# Nanobody mutations against a dinitrogenase cofactor biosynthesis domain protein

The target was a dinitrogenase iron-molybdenum cofactor biosynthesis domain-containing protein from Desulfovibrionales.

Target sequence: MTMIVAFCLWGNRIAPRYDHSQTVWIVTLEKGKLIHETTLVTEHLEPMILCKTVAAHAVDTLICGGVLDPCRKILVRSGVTIIDNIIGSSRAVLQQFLTGMLLPGTVVD

Starting nanobody, numbered sequentially: EVQLVESGGGLVQTGDSLRLSCAASGSISGPNVMAWFRQAPGKQRELVARVDILGRPKYADFAKVRFTISRDTAKQTVYLQMSSLRPEDTAVYYCAVWTELDEYWGQGTQVTVSS

The predicted pose of the binder on its target:
């Protein structure tokens, strides 16, 4: 089963605010293995354009910090699962996600 | 400007199959997703299935077994193959496309499944 997961980042860490992300890291996972990845430069994108961009990339799960209600509504309607209020490095957060133990509000070392 | 036209709806009996089609006019460029939604009387519109530009599908739980979404990117057309139809599948089915810029919706096509 293929899963597309997006991470809103500032540097190598989850950005505290979704709409102030430097990049969005999009990974494609199959059987727990990363088989494809791409990075979108999102610095200076308007918040509403950013969430439409995430939805248009067919993201299954968005992992982020804080997210505004208008963007949340667009993403949920588009079939995106949101795991928000995450703190941690991109790689550590991905590993916790793969264990099934990443919940909204999780701090990952 | 993108316009969506659904076709293929109708009245069928329980157990029948039906194939919906939706063609987009106008130019769609960049990342996009084509999708089917449905709205039964008195209920909120719900996602049935979506498919990305590479043809990778995702389904609502109720649709996983009985419905198949596909797309022909060259024709800008999305399909929903529905099999083993039940009365609870009765709804208006809407085609949707969302791009980085906007969301586009069709007018809907009625599917009615009788006992």
């Amino acid at each position: 089963m293929t899963m597309i997961v997006a991470f809103c980042l500032w540097g190598n860490r989850i950005a505290p605010r979704y709409d102030h992300s430097q990049t969005v890291w999009i990974v494609t996972l199959e059987k727990g293995k990363l088989i494809h990845e791409t990075t979108l430069v999102t610095e200076h994108l308007e918040p509403m354009i950013l969430c439409k961009t995430v939805a248009a990339h067919a993201v299954d799960t968005l992992i982020c910090g804080g997210v505004l209600d208008p963007c949340r509504k667009i993403l949920v309607r588009s079939g995106v699962t949101i795991i928000d209020n995450i703190i941690g490095s991109s790689r550590a957060v991905l590993q916790q996600f793969l264990t099934g133990m990443l919940l909204p509000g999780t701090v990952v070392d | 400007e993108v316009q969506l036209v659904e076709s293929g709806g109708g009245l069928v009996q329980t157990g029948d199959s039906l194939r919906l089609s939706c063609a987009a006019s106008g130019s769609i460029s960049g990342p996009n997703v084509m999708a089917w939604f449905r709205q039964a009387p008195g209920k909120q519109r719900e996602l049935v299935a979506r498919v990305d530009i590479l043809g990778r599908p995702k389904y609502a739980d109720f649709a996983k077994v009985r419905f198949t979404i596909s797309r022909d990117t060259a024709k800008q057309t999305v399909y929903l193959q529905m099999s083993s139809l039940r009365p609870e599948d009765t709804a208006v089915y809407y085609c949707a496309v969302w791009t980085e810029l906007d969301e586009y919706w069709g007018q809907g096509t009625q599917v009615t499944v009788s006992s």

Every structure and binding effect described here was predicted by computation, not measured.

1. The nanobody's Asp52 (CDR2), which rested against target Ala58, was changed to Leu, and its Glu103 (CDR3), salt-bridged to target Arg77, to Tyr. Predicted binding was much weaker, so the starting design remained the parent sequence. The mutant could not be placed reliably on the target; losing the charge pair may have contributed.

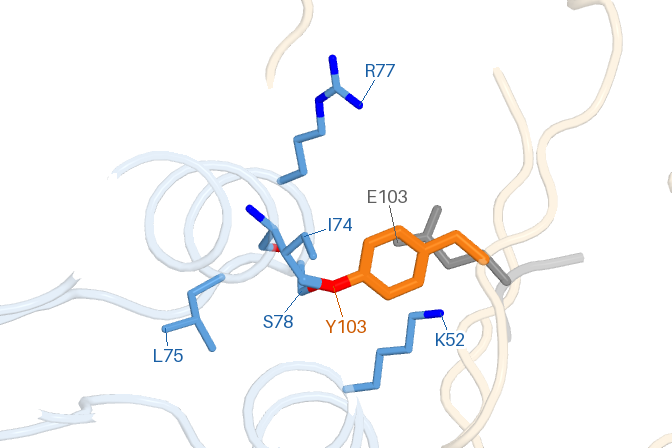
Glu103 to Tyr near target Lys52, Arg77 and Ser78, with the old side chain gray, the new one orange and target residues blue. Each close-up shows one of several predicted models, with close polar atoms joined by dashes; the discussion ignores those that don't recur across predictions.

2. Nanobody Ile53 (CDR2), which had no lasting target contact, became Leu, as did Trp98 (CDR3), which lay against target Ser78. The pair was computed to be favorable, and this mutant became the parent sequence. Leu53 made no steady contact either, and Leu98 only grazed target Ala56 and Ser78, but nanobody Lys58 gained a hydrogen bond to the backbone of target Gly79. A smaller residue at 98 may have let the nanobody settle better, though neither mutation was tested alone.

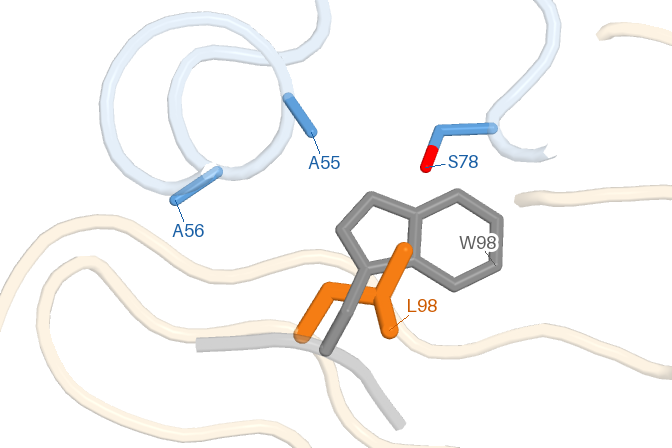
Trp98 to Leu beside target Ala55, Ala56 and Ser78.

3. Two CDR2 residues were changed to Leu: Arg56, which touched target Thr2 and Ile4, and Lys58, which bonded to target Asp60 and the Gly79 backbone. The mutant was predicted to bind far worse and was dropped. No dependable complex emerged, plausibly because two positive, hydrogen-bonding groups had been removed near the acidic Asp60.

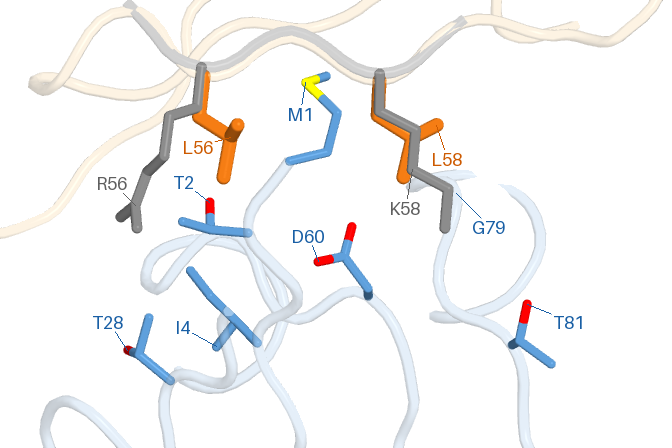
Arg56 to Leu and Lys58 to Leu, overlaid on the parent's pose near target Thr2, Ile4, Asp60 and Gly79.

4. In CDR2, Asp52, next to target Ala58, was mutated to Gly, and Lys58, partner of target Asp60 and Gly79, to Trp. These mutations were predicted to be advantageous and joined the parent sequence. Gly52 hardly reached Ala58, while Trp58 lay against Gly79, whose lack of a side chain may suit a flat ring. Nanobody Arg50 gave up contact with target Ala58 and bonded to the Gly79 backbone, framework Leu47 met target Ser78, and Glu100 lost its hydrogen bond to target His57.

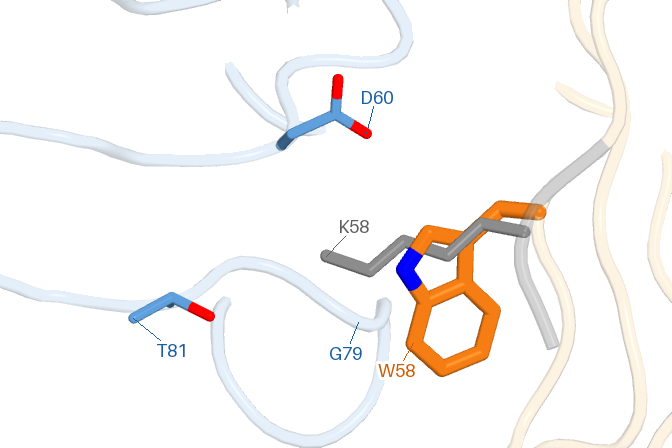
Lys58 to Trp beside target Asp60, Gly79 and Thr81.

5. Ser29 (CDR1), without a steady target contact, became Thr, and Trp58, lying on target Gly79, reverted to Lys. This was computed to be strongly unfavorable, and the parent sequence stood. Lys58 bonded to the target backbone at Asp60 and Gly79, but nanobody Arg56 lost target Ile4 and Ala58, and Leu101 lost target Ile49. Since Thr29 also made no steady contact, the missing ring was the likelier cause.

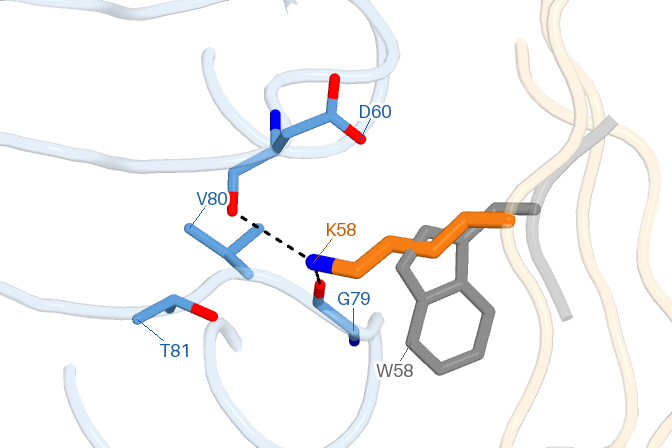
Trp58 to Lys near target Asp60, Gly79, Val80 and Thr81.

6. Asn32 (CDR1), bonded backbone to backbone with target Ala56, was changed to Tyr, and Arg50 (CDR2) to Ser. Arg50 had formed a salt bridge with target Asp60 and hydrogen bonds to the backbone of Val59, Ser78 and Gly79. The pair was predicted to be very damaging and was discarded. The binding mode became uncertain, probably in part because serine is too short to replace arginine's network.

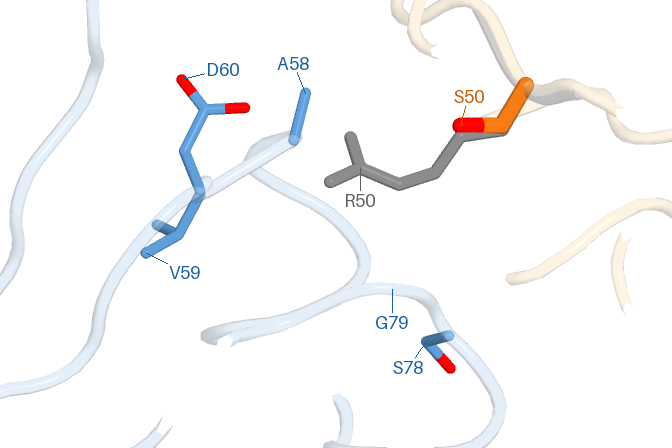
Arg50 to Ser, overlaid on the parent's pose near target Val59, Asp60, Ser78 and Gly79.

7. The next mutant combined Asn32 to Glu, at the backbone link to target Ala56, with Glu100 to Tyr, where CDR3 leaned on target Thr53. Predicted binding fell to a much weaker level, and neither mutation was kept. With no trustworthy placement, it was unclear whether the shifted charge or the bulky ring mattered more.

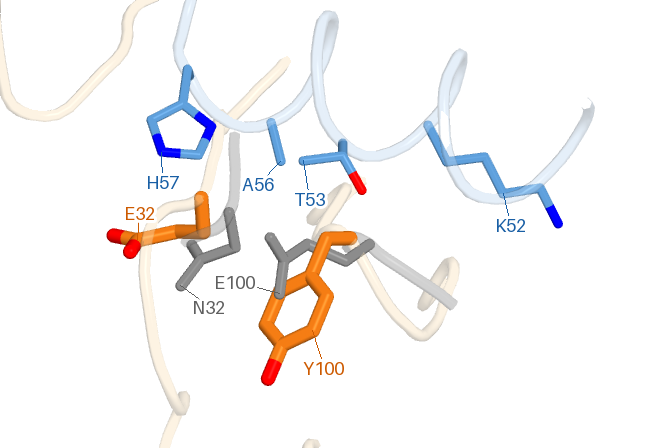
Glu100 to Tyr and Asn32 to Glu beside target Lys52, Thr53, Ala56 and His57.

8. Pro31 (CDR1), which sat against target Ala56 and His57, became Met, and Gly52, just brushing target Ala58, became Pro. Together they were predicted to be highly harmful, leaving the parent sequence unchanged. No reliable arrangement was found. Proline restricts the backbone, so removing one and adding another may have reshaped both loops.

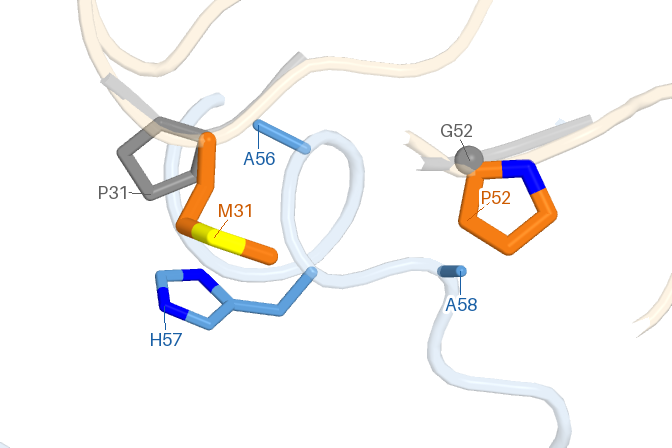
Pro31 to Met and Gly52 to Pro near target Ala56, His57 and Ala58.

9. Phe replaced both Pro31, against target Ala56 and His57, and Trp58, against target Gly79. This mutant was predicted to bind worse and was set aside. Both new rings touched the same target residues as before, so the contacts did not explain the decline.

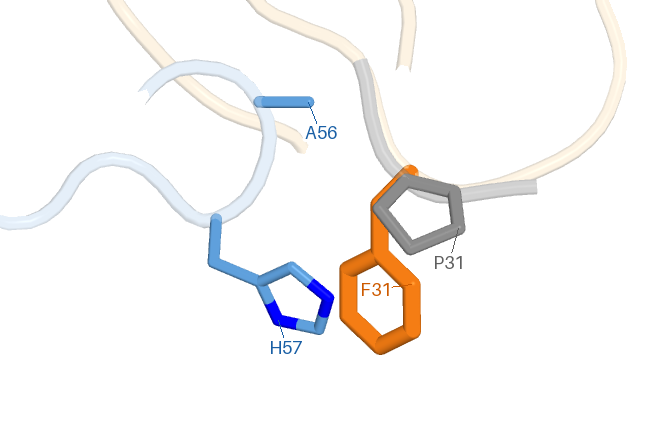
Pro31 to Phe beside target Ala56 and His57.

10. Asn32, backbone-bonded to target Ala56, was mutated to Ala, and Glu100, touching target Thr53, to Leu. The combination was computed to be very unfavorable and was not retained. The complex could not be modelled with confidence. Alanine can make the same backbone bond, so any effect at 32 was probably indirect, perhaps through loop shape.

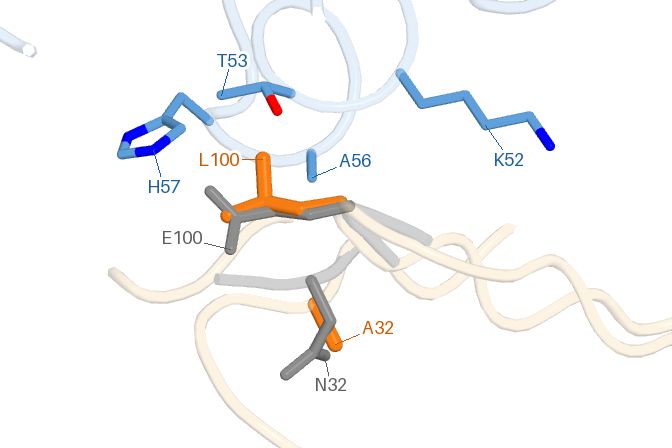
Glu100 to Leu and Asn32 to Ala, overlaid on the parent's pose near target Thr53, Ala56 and His57.

11. Trp58, on target Gly79, returned to Lys, and Leu98, lightly touching target Ala56 and Ser78, returned to Trp. Predicted binding was far weaker, so both reversions were rejected. Lys58 bonded to the Gly79 backbone and Trp98 met Ser78, but nanobody Leu47 lost Ser78. As in mutant 5, Arg56 let go of target Ile4 and Ala58, suggesting that Trp58 helped position it.

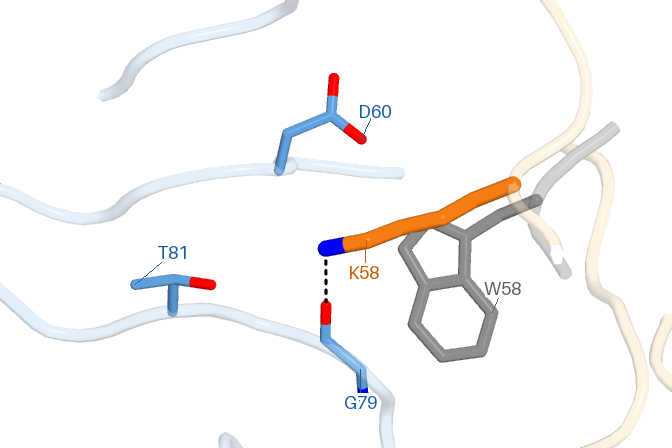
Trp58 to Lys near target Asp60, Gly79 and Thr81.

12. Asn32, linked to target Ala56, became Asp, and Leu101 (CDR3) became Met. Leu101 had touched target Ile49 and hydrogen-bonded through its backbone to target Lys52. The mutations were predicted to be severely damaging and were dropped. No credible complex was obtained; the added charge or the loss of leucine's branched shape could have been responsible.

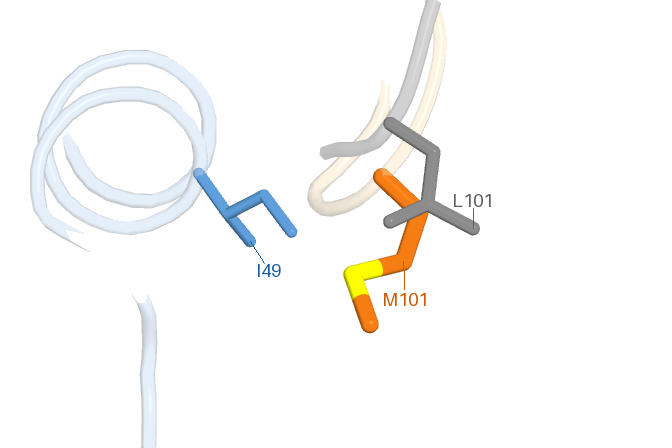
Leu101 to Met beside target Ile49.

13. Arg50, bonded to target Asp60 and the nearby backbone, was changed to Lys, and Thr99 (CDR3), skimming target Lys52 and Ala56, to Asn. The mutant was predicted to bind much worse, and the parent sequence was kept. Asn99 made similarly faint contacts. Lys50 still bonded to target Val59 and Ser78 but lost Gly79 and the Asp60 salt bridge, and framework Phe37 left target Arg77. Positive charge alone apparently could not replace arginine's broad, forked head.

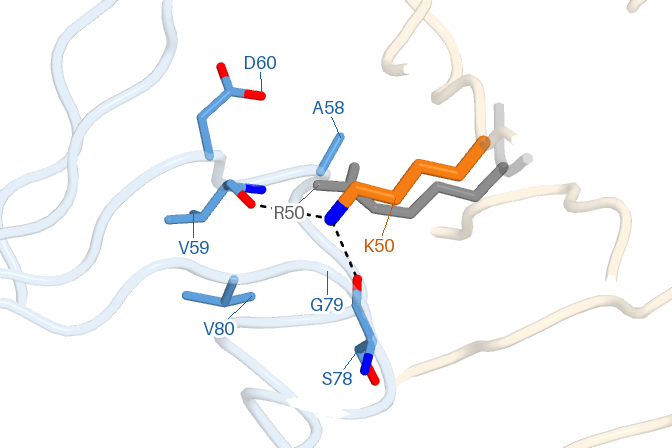
Arg50 to Lys among target Val59, Asp60, Ser78 and Gly79.

14. Asn32, paired with the backbone of target Ala56, was mutated to Leu, and Glu100, against target Thr53, to Gln. Predicted binding was weaker, and the mutant was not adopted. Both contacts survived, leaving the cause unexplained, although the backbone bond evidently did not require asparagine.

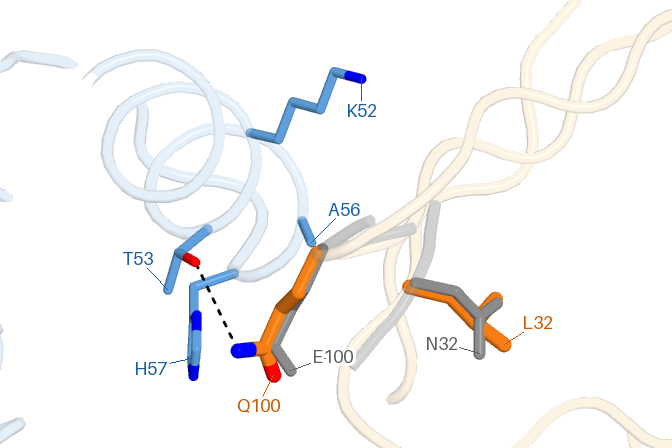
Glu100 to Gln and Asn32 to Leu near target Thr53, Ala56 and His57.

15. In CDR3, Leu98, at the edge of target Ala56 and Ser78, became Lys, and Leu101, engaging target Ile49 and Lys52, became Pro. This pair was predicted to be very harmful and was discarded. The nanobody had no well-defined placement. Proline lacks a backbone NH and may have distorted the loop, while lysine may have fitted poorly beside uncharged residues.

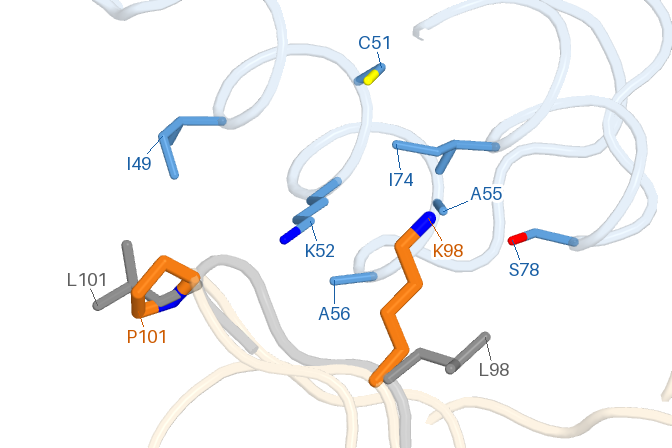
Leu98 to Lys and Leu101 to Pro, overlaid on the parent's pose near target Ile49, Lys52, Ala56 and Ser78.

16. Val33 (CDR1), nestled against target Ala56 and Ala58, was changed to Met, and Glu103, salt-bridged to target Arg77, to Tyr. The result was computed to be unfavorable, so the parent sequence stayed. Both new residues engaged target Ser78 instead, Tyr103 by a hydrogen bond, and nanobody Asp102 paired with target Lys52. These gains apparently did not offset the losses, which included Arg56's bond to target Ala58 and Leu101's contact with target Ile49.

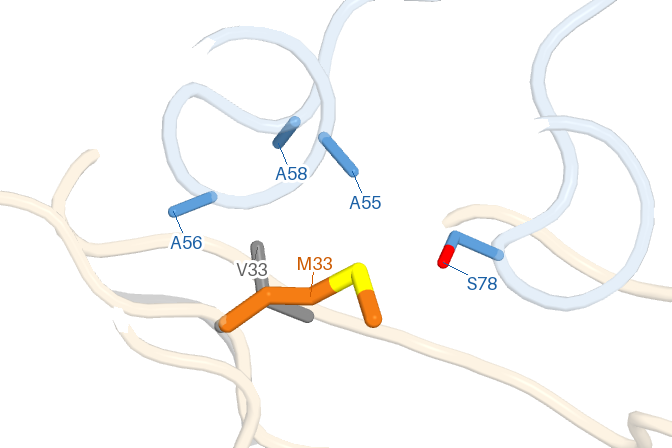
Val33 to Met near target Ala55, Ala56, Ala58 and Ser78.

17. Asn32, backbone partner of target Ala56, became Asp, and Gly52, only just reaching target Ala58, became Tyr. The mutant was predicted to bind far worse and was abandoned. Its placement was unreliable. Tyrosine may have crowded the interface, but Asp32 had also been present in mutant 12 and was equally suspect.

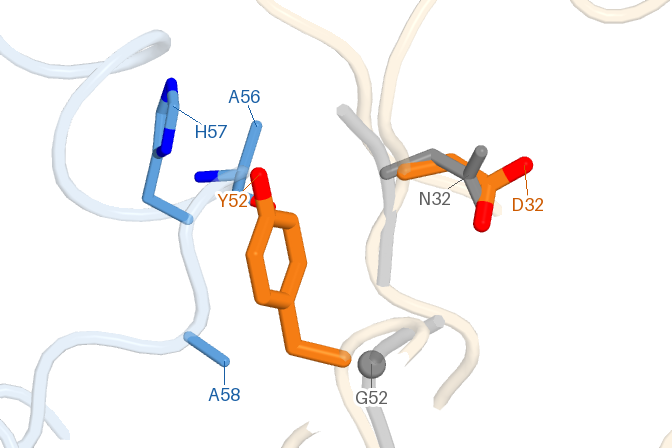
Gly52 to Tyr and Asn32 to Asp, overlaid on the parent's pose near target Ala56, His57 and Ala58.

18. Val33, against target Ala56 and Ala58, was mutated to Gln, and Arg56 to Ile. Arg56 had touched target Thr2 and Ile4 and bonded to Asp60 and the Ala58 backbone. Predicted binding was weaker, and neither mutation was carried forward. Gln33 kept valine's contacts and added a hydrogen bond to the target's Ala55 backbone, and Trp58 bonded to target Gly79. However, Ile56 retained only Thr2, and Phe37 lost target Arg77. Losing arginine's reach and charge probably outweighed the gains.

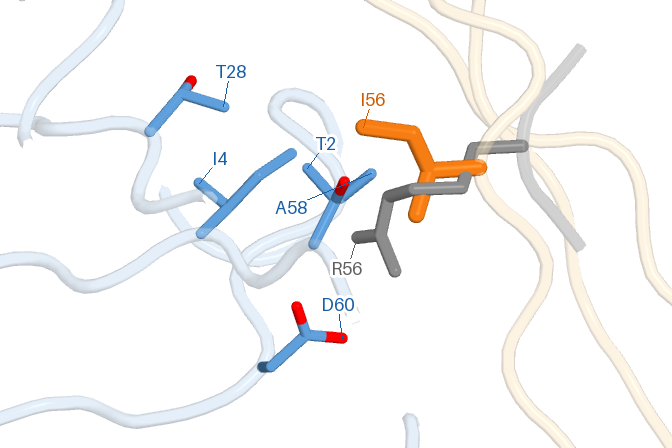
Arg56 to Ile near target Thr2, Ile4, Ala58 and Asp60.

The best design overall was mutant 4, carrying Asp52 to Gly, Ile53 to Leu, Lys58 to Trp and Trp98 to Leu. It was predicted to bind far better than the starting nanobody, with moderate confidence in the modelled interface.

Final sequence: EVQLVESGGGLVQTGDSLRLSCAASGSISGPNVMAWFRQAPGKQRELVARVGLLGRPWYADFAKVRFTISRDTAKQTVYLQMSSLRPEDTAVYYCAVLTELDEYWGQGTQVTVSS

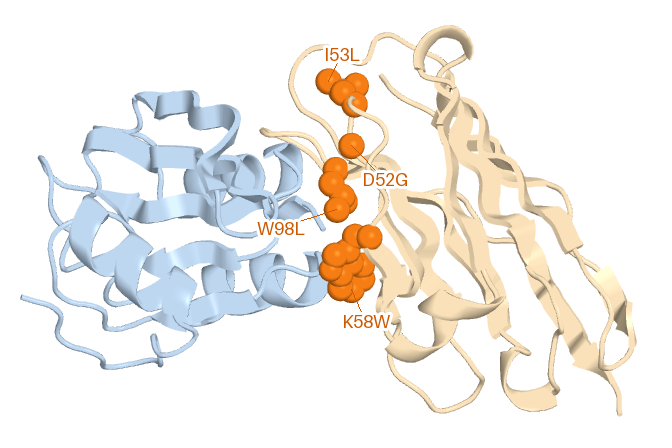
The final complex, with the target pale blue, the nanobody pale orange and side chains differing from the start as orange spheres.

The predictions favored arginines at nanobody positions 50 and 56, both pairing with target Asp60 and bonding to exposed target backbone, along with Trp58 over target Gly79. Around target Ala56, His57 and Ala58 they favored compact Pro31 and Val33, with Asn32 making the backbone link. In CDR3 they favored Glu100 against target Thr53, hydrophobic Leu101 against Ile49 and acidic Glu103 opposite Arg77, while framework Phe37 and Leu47 covered target Arg77 and Ser78. They disfavored replacing either arginine or Asn32, restoring Lys58, placing larger residues at 52, and introducing proline at 52 or 101. Because mutations always came in pairs, each individual preference remained an inference.